Researcher: What stands out on this target is a tryptophan in a loop, followed directly by a second one. The protein is an (S)-ureidoglycine aminohydrolase cupin domain-containing protein from Pseudomonadota, and the binder is a 94-residue minibinder. These are the two chains, each numbered from its first residue.
Target sequence: MAIKKFGTYKAPNVAPITEDLDWWTPVEGKPTMKTWIENATADGQYLTGYWEATPGSYRVTYGVDEFIHMFEGKVTLTADGEAPQHFQAGDTFQIEKGWTGIWKTEETVRKCFAIRVS
Starting binder sequence: EKSVDELFAESGKSRAEIVEAASQAFDRFYERKAGQVSPEERYLLLIIRIMFRLMYLSGATLEQLKRFYRRMRRKLSPEHREEFFALLERALRQ

Structure prediction before any mutation:
């Protein structure tokens, strides 16, 4: 199949992973997340989908590059030893492999993402 | 019957070796079963295959990898849980 149509970020076509991603460590508040993998390539190396997180903070290390577009919410990303950066609904950005820091969800985030695992 | 904790500890393998062996077991299990399972379980198997590698690349500890394995295993049918564990055990002993 040459083209795959996703559901919308409000009505994804797949069931979410409702547990927190295990390498994301809660450090402030009571944040939760949901992950929808709308598509994965047959080799499992390229993932696309949606993600939601409620207010609170996680510590996380990125082992891959991640493309992000935010549909809703506000987040503050603080790399270890650096000044915080703020992003909000409508922003498009990429987190690069090796990034380590605090993901602080200020208002519930809903985003789409793309990652390449290898 | 061994737990995943015992299996990882007894393997004598590094974190990298454990993840590589587990990835091969997941791939083999997926190849055998993807056409024989419900769409929901096929999706779950795909998630397991992908997320284990992603966790490793992102620096997940062995405890986090074990916790993920246990959580995903419980979502499989009882029959497939046993098959999945057996393939992992075999891969870790090689």
């Amino acid at each position: 199949m040459a083209i795959k149509k996703f559901g919308t970020y409000k009505a994804p076509n797949v069931a979410p992973i409702t547990e927190d991603l295990d390498w994301w460590t809660p450090v402030e508040g009571k944040p939760t997340m949901k992950t929808w993998i709308e598509n994965a390539t047959a080799d499992g190396q390229y993932l696309t989908g949606y993600w939601e997180a409620t207010p609170g903070s996680y510590r996380v290390t990125y082992g891959v590059d991640e493309f992000i577009h935010m549909f809703e919410g506000k987040v503050t990303l603080t790399a270890d030893g650096e000044a915080p950066q703020h992003f909000q609904a409508g922003d498009t950005f990429q987190i690069e492999k090796g990034w380590t820091g605090i993901w602080k969800t200020e208002e519930t985030v809903r985003k789409c993402f793309a990652i390449r695992v290898s | 019957e061994k737990s995943v904790d015992e299996l990882f500890a007894e393997s004598g393998k590094s974190r990298a070796e454990i993840v590589e062996a587990a990835s091969q077991a997941f791939d083999r299990f997926y190849e055998r079963k993807a056409g024989q399972v419900s769409p929901e379980e096929r999706y779950l198997l795909l998630i397991i295959r992908i997320m284990f590698r992603l966790m490793y690349l992102s620096g997940a500890t062995l405890e986090q990898l074990k916790r993920f394995y246990r959580r995903m295993r419980r979502k499989l049918s009882p029959e497939h849980r046993e098959e999945f564990f057996a393939l992992l055990e075999r891969a870790l002993r090689q």
How does the binder meet that tryptophan?

Modeller: The first of the pair, W23, lies against helix 3 of the binder, where M51, L54, M55 and S58 all pack on it. Further along that helix, Y43 hydrogen-bonds to the backbone of the target's I37, I47 packs on I37, and I50 sits over G44 and L47. R53 and L57 reach V117. Helix 4 faces the acidic stretch beside W23: Q64 hydrogen-bonds to the backbone of D22, R67 and R71 form salt bridges with D22, and R71 and K75 do so with E19. Every structure and every ranking we discuss is computed; nothing here has been measured.

Researcher: Start with R49Q+F68Y, one mutation on helix 3 and one on helix 4. Does this variant retain, exceed or fall short of the running best's binding?

Modeller: It is predicted to fall short. The binder's R49 only grazes the target's D43, and Q49 has no steady contact. Y68 does pack on D22, which F68 hardly reaches, but R67 loses its salt bridge with D22 and Q64 its packing there. My inference is that a new aromatic contact doesn't repay a lost charge pair. The start remains the running best.

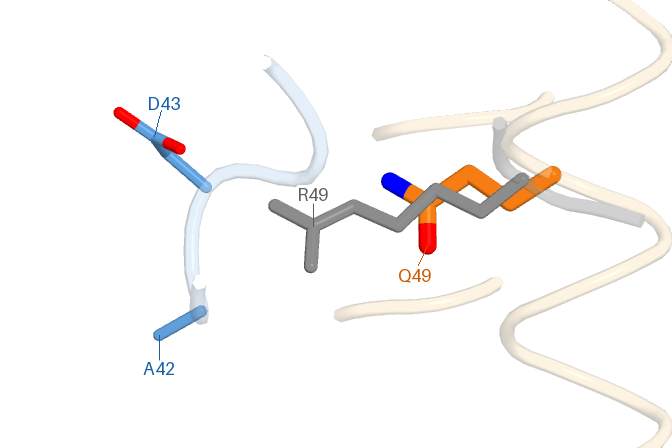
Close-up of R49Q near the target's A42 and D43, with the old side chain gray, the new one orange and the target's residues blue. Only one of the repeated predictions is pictured each time, with dashes for its possible hydrogen bonds; the text counts only contacts that most of the models share.

Researcher: If Q64Y+R67H were made on helix 4, would binding suffer?

Modeller: Yes, and badly, according to the predictions. In the running best, Q64 hydrogen-bonds to D22's backbone and packs on D22, while R67 forms a salt bridge with the same residue. The variant's interface isn't placed reliably, so its new contacts can't be read. Histidine is a weaker partner for an acid than arginine, which may contribute, but the two mutations aren't separated. Neither is kept.

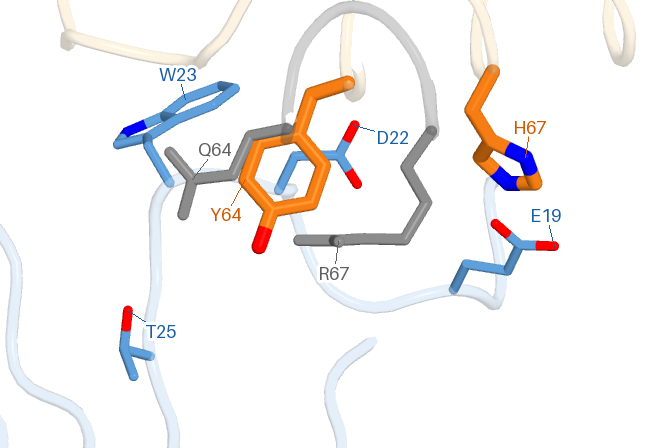
Close-up of Q64Y and R67H, with the target's E19, D22, W23 and T25.

Researcher: True or false: Y43E+L54I+S58I+K75H would boost affinity. The first three are on helix 3, the last on helix 4.

Modeller: False; the predicted affinity goes down. E43 scarcely reaches I37, where Y43 has a hydrogen bond to the backbone. I54 keeps W23 but not V64. I58 also keeps W23 but loses the hydrogen bond to G63's backbone, and H75 drops the salt bridge with E19. R74 picks up a salt bridge with E19, and L46 and F68 gain packing. The likely cost is polar: isoleucine's side chain can't hydrogen-bond as serine's does. Four mutations together leave the blame shared, and the start stands.

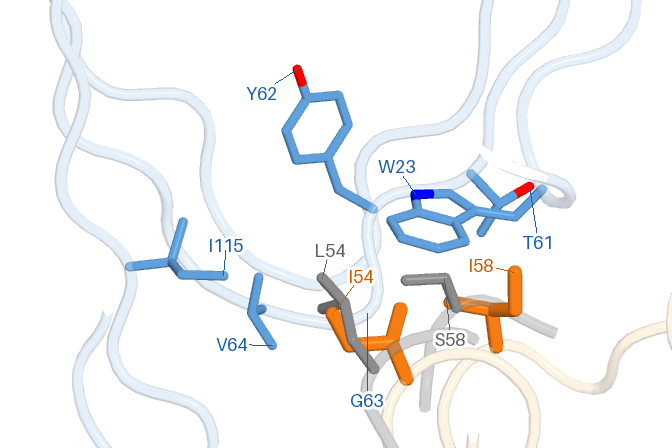
Close-up of S58I and L54I, with the target's W23, T61, Y62, G63, V64 and I115.

Researcher: Suppose the running best acquires L57F, near the end of helix 3, and A60L, in the loop that follows. Which way does binding move?

Modeller: Downward, most likely. L57 packs on the target's G63 and V117, and A60 just brushes W23. With both side chains enlarged, the model no longer settles on a dependable interface. Crowding is a plausible reason, though no contacts are available to confirm it or to say which mutation matters more. Both are dropped.

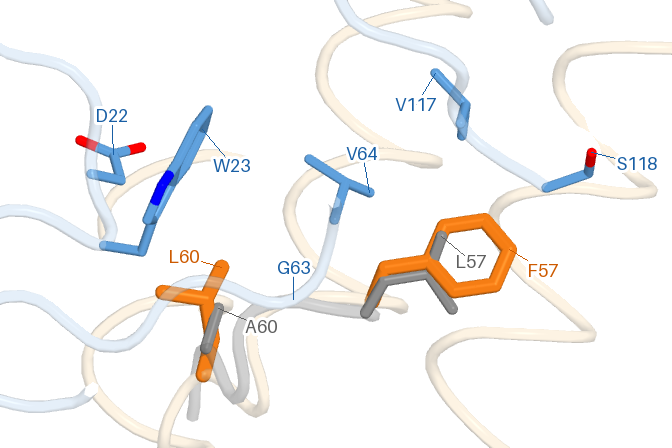
Close-up of L57F and A60L, with the target's D22, W23, G63, V64, V117 and S118.

Researcher: I need a binder at least as good as the running best. Does Q64N+R71F, both on helix 4, clear that bar?

Modeller: No, it is predicted to fall short. N64 keeps both the packing on D22 and the hydrogen bond to its backbone. F71 still packs on E19, but the salt bridges R71 makes with E19 and D22 are gone. Phenylalanine has no charge to offer two acids, so that loss is the likelier problem, although Q64N isn't tested alone. S58 gains hydrogen bonds to W23 and T61, which evidently don't compensate. The running best is unchanged.

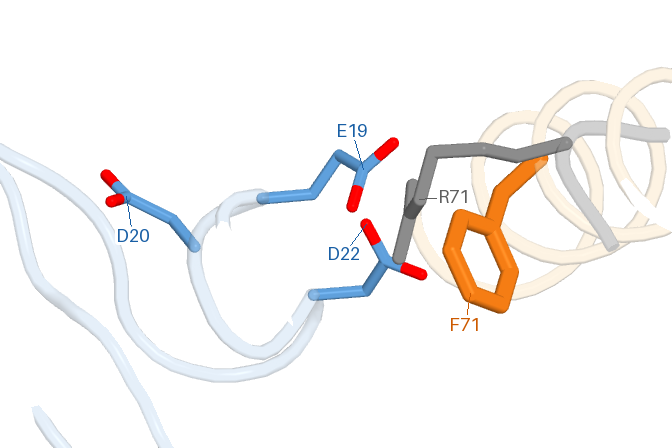
Close-up of R71F, with the target's E19, D20 and D22.

Researcher: Categorise M51F+S58F, two mutations on the helix 3 face that meets W23: affinity-enhancing, affinity-reducing or affinity-neutral?

Modeller: Affinity-enhancing, by a large predicted margin. M51 packs on W23 alone; F51 packs on I17, L21, W23 and I37. S58 gives up its hydrogen bond to G63's backbone, while F58 packs on W23 and along V60 to V64. Q64 also gains packing on W23 and a hydrogen bond to T25. Broad aromatic side chains probably suit this greasy surface, but the gain belongs to the pair. Both mutations carry forward in the new running best.

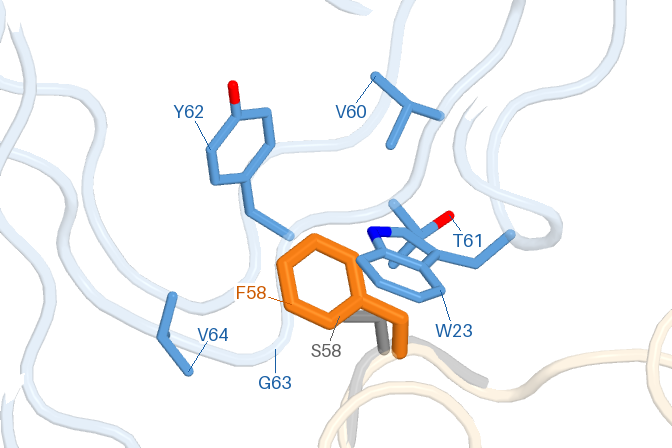
Close-up of S58F, with the target's W23, V60, T61, Y62, G63 and V64.

Researcher: Next is Y30K+Y43F+I47V+F68V, spread over helices 2, 3 and 4. Does it retain, exceed or fall short of the new running best?

Modeller: It falls far short in the predictions. Y30 only skims the target's A42, but Y43 hydrogen-bonds to I37's backbone, I47 packs on I37, and F68 now packs on D22. The variant has no interface reliable enough to read. F43 lacks the hydroxyl that lets tyrosine's side chain hydrogen-bond, and V47 and V68 are smaller, so weaker contact is a reasonable guess. No single mutation can be blamed, and none is kept.

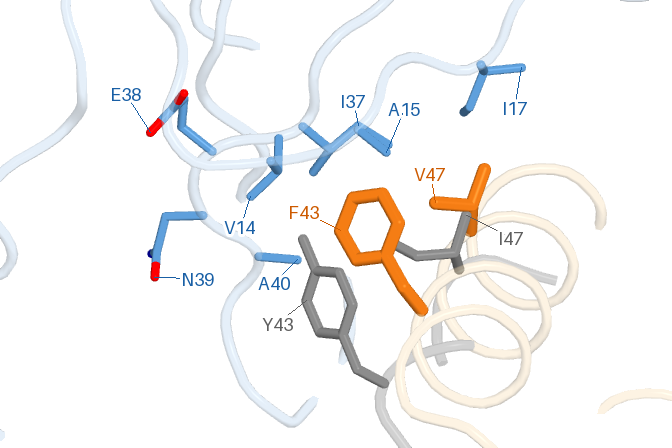
Close-up of Y43F and I47V, with the target's V14, A15, I17, I37, E38, N39 and A40.

Researcher: If Y30D on helix 2 and F58I on helix 3 were made, would binding suffer?

Modeller: Yes, severely, as modelled. F58 covers W23 and the run from V60 to V64, whereas Y30 contributes little more than a touch on A42. The new interface can't be placed with confidence. Isoleucine is smaller than phenylalanine and not aromatic, so it probably covers less of that surface, but Y30D changes at the same time. F58 stays in the running best.

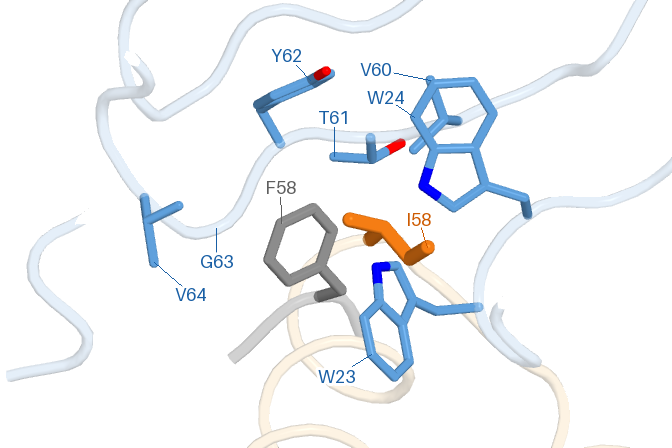
F58I laid onto the earlier design's pose, with the target's W23, W24, V60, T61, Y62, G63 and V64.

Researcher: True or false: F68R+R71K, both on helix 4, would boost affinity for the target.

Modeller: False; predicted affinity drops sharply. R68 looks attractive by itself, with salt bridges to E19 and D22. K71, however, only grazes those acids, where R71 packs on E19 and bridges to D22. On helix 3, Y43 loses its hydrogen bond to I37's backbone and F51 loses W23. The likeliest reading is that extra charge pairing doesn't repay that disruption. The pair is set aside.

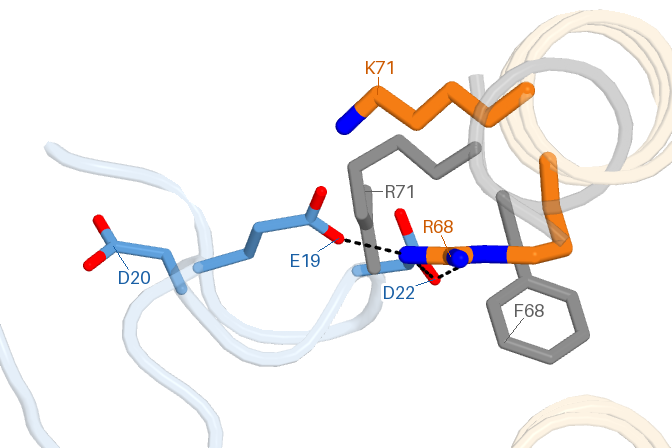
Close-up of F68R and R71K, with the target's E19, D20 and D22.

Researcher: In a hypothetical where the running best acquires A34R on helix 2 and Y43R on helix 3, which direction does binding move?

Modeller: Upward, most likely, and by a plain step. R43 keeps the hydrogen bond to I37's backbone and adds packing on V14. Arginine is long and can hydrogen-bond, which fits both contacts. A34 has no steady contact with the target, and neither does R34, so the contacts give it no visible role; still, the mutations are tested only together. Both go into the new running best.

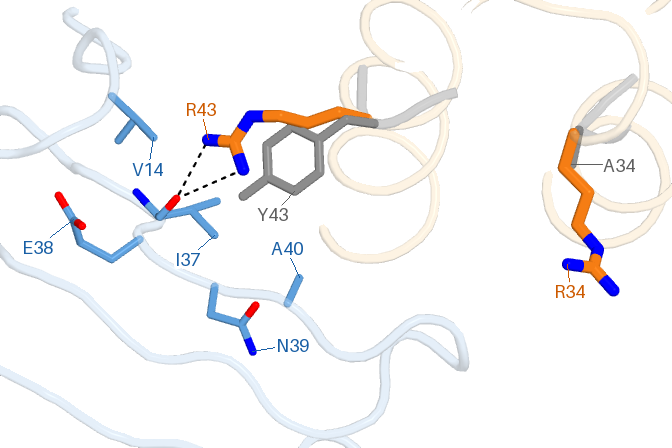
Close-up of Y43R and A34R, with the target's V14, I37, E38, N39 and A40.

Researcher: Does Q64W+R71K on helix 4 at least match that running best?

Modeller: No, it is expected to fall far short. Q64 packs on D22 and W23 and hydrogen-bonds to D22's backbone and to T25. W64 keeps only the packing on W23. K71 retains the salt bridge with D22 but not the packing on E19. Tryptophan is bulkier and mostly nonpolar, so it probably can't replace glutamine's polar contacts here. Neither mutation is adopted.

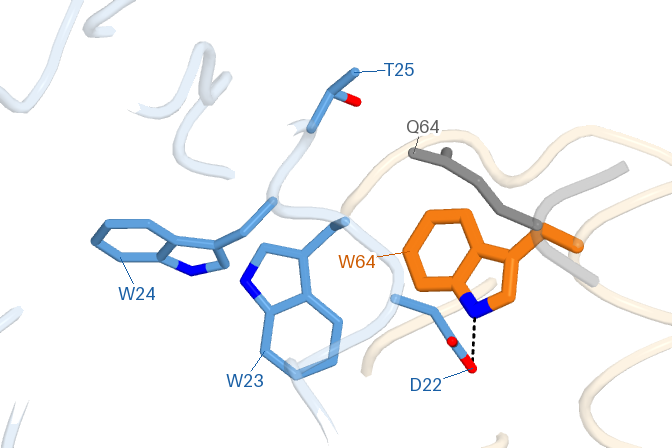
Close-up of Q64W, with the target's D22, W23, W24 and T25.

Researcher: Categorise F26M+L54I+F58S+F68G, which touches helices 2, 3 and 4 and puts serine back at 58.

Modeller: Affinity-enhancing, again by a plain predicted step. S58 gives up F58's wide packing, keeps W23, and hydrogen-bonds to the backbones of T61 and G63. I54 holds W23 and V117. G68 has almost no contact with D22, but R71 gains a hydrogen bond to D20's backbone and Q64 one to W23's. Position 26 has no steady contact before or after. Polar contacts may be replacing aromatic bulk, though four mutations share the credit. All four carry forward.

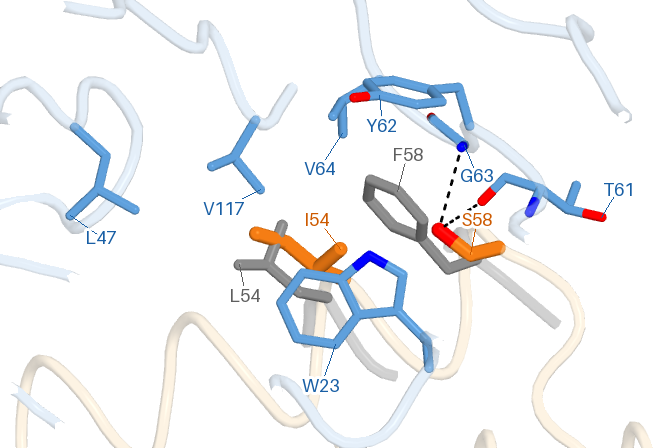
Close-up of F58S and L54I, with the target's W23, L47, T61, Y62, G63, V64 and V117.

Researcher: Now G35D, in a loop, with R53K on helix 3. Does the variant retain, exceed or fall short of the running best's binding?

Modeller: It retains it, as far as the predictions can tell. K53 packs on V117 just as R53 does, and position 35 has no steady contact with either residue. Lysine and arginine are both long and positively charged, so the swap is probably a mild one. With no predicted gain, the running best keeps G35 and R53.

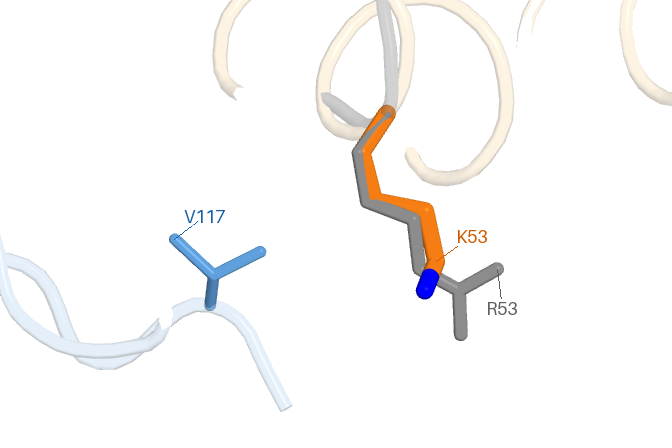
Close-up of R53K beside the target's V117.

Researcher: If L62V and R71K were made on helix 4, would binding suffer?

Modeller: No, it is predicted to hold steady. K71 keeps the salt bridge with D22, the hydrogen bond to D20's backbone and the packing on E19, and also packs on D22. Position 62 has no steady contact either way. Q64's hydrogen bond to W23's backbone and R67's salt bridge with D22 disappear, without a visible penalty. Lysine's positive charge probably suffices here. The running best is unchanged.

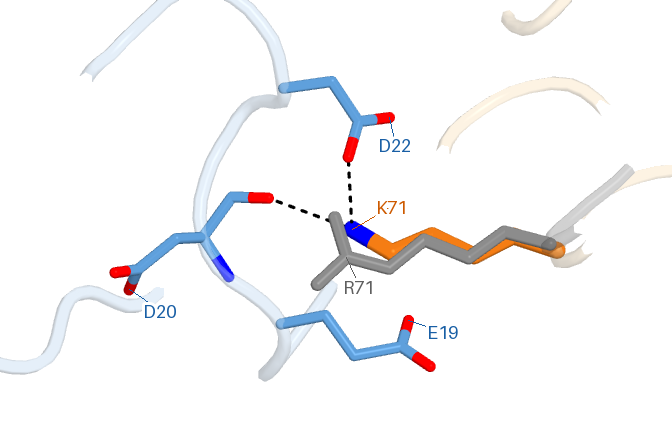
Close-up of R71K, with the target's E19, D20 and D22.

Researcher: True or false: R49Y+I54K+S58F+R71H, three mutations on helix 3 and one on helix 4, would boost affinity.

Modeller: False; predicted affinity falls steeply. I54 packs on W23 and V117, S58 combines packing on W23 with two backbone hydrogen bonds, and R71 serves E19, D20 and D22. None of this can be traced reliably in the variant. Putting lysine's charge against W23 and V117 is a likely fault, but it isn't isolated from the other three. All four are rejected.

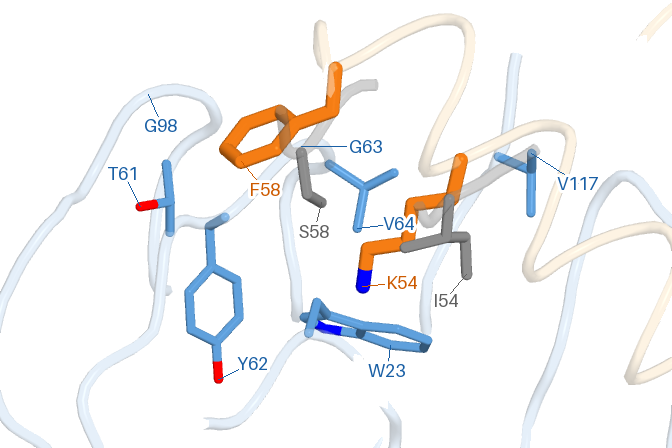
Close-up of S58F and I54K, with the target's W23, T61, Y62, G63, V64, G98 and V117.

Researcher: And if the running best acquires K33Y on helix 2 along with R71K, which way does binding move?

Modeller: Downward, most likely, and a long way. Yet K71 has the same contacts with E19, D20 and D22 as it has beside L62V, and K75 even gains a salt bridge with E19. Q64 loses its hydrogen bond to W23's backbone, but that also happens beside L62V, where binding holds. Suspicion therefore falls on K33Y, although position 33 has no steady target contact and the contacts don't explain the drop. Neither mutation is kept.

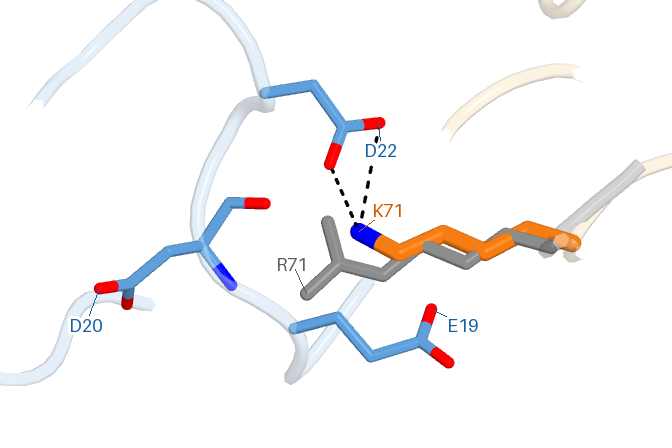
Close-up of R71K in the variant that also carries K33Y, with the target's E19, D20 and D22.

Researcher: Which design ends up best overall?

Modeller: The one carrying F26M, A34R, Y43R, M51F, L54I and F68G, with serine at 58 as in the start. It is predicted to be far better than the starting design.
Final binder sequence: EKSVDELFAESGKSRAEIVEAASQAMDRFYERKRGQVSPEERRLLLIIRIFFRIMYLSGATLEQLKRGYRRMRRKLSPEHREEFFALLERALRQ

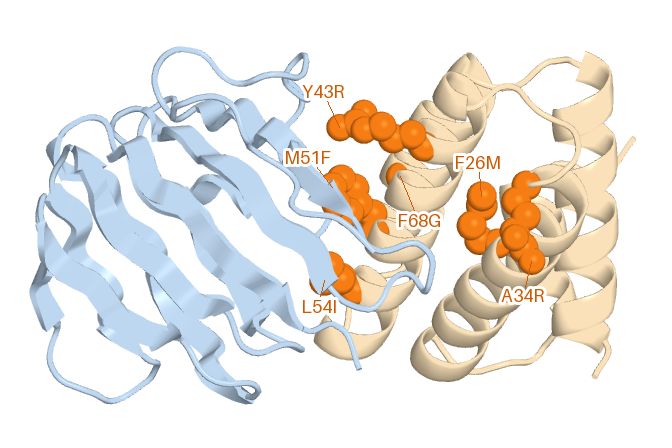
The whole final complex, target pale blue and binder pale orange, with the side chains that differ from the start as orange spheres.

Researcher: So what does this target want from a binder?

Modeller: The predictions favor a mostly greasy helix 3 against W23 and its surroundings. Position 51 suits a broad aromatic: F51 packs on I17, L21 and W23. Positions 47, 50 and 54 suit aliphatic side chains, facing I37, G44 and L47, and W23 with V117; a charge at 54 looks risky. At 57, leucine is the safer choice. Position 43 wants a long side chain that can hydrogen-bond to I37's backbone, and arginine also reaches V14. Position 53 accepts arginine or lysine against V117.

Position 58 depends on its surroundings. Phenylalanine arrives with one large gain, serine with a later one, and isoleucine appears only in variants that lose.

Helix 4 should answer the acids. Glutamine fits 64, since tyrosine, asparagine and tryptophan all appear in weaker variants. Arginine fits 67, next to D22. Position 71 wants a positive charge: arginine is the steady choice, and lysine holds up in one pairing but not in others. At 68, extra contact with D22 is no reliable guide, because glycine belongs to the best design. Avoid trading the polar contacts at 64 or the charge at 71 for bulk, and don't assume that positions away from the interface are free to change. Most of these mutations are tested in company, so these are leanings rather than rules.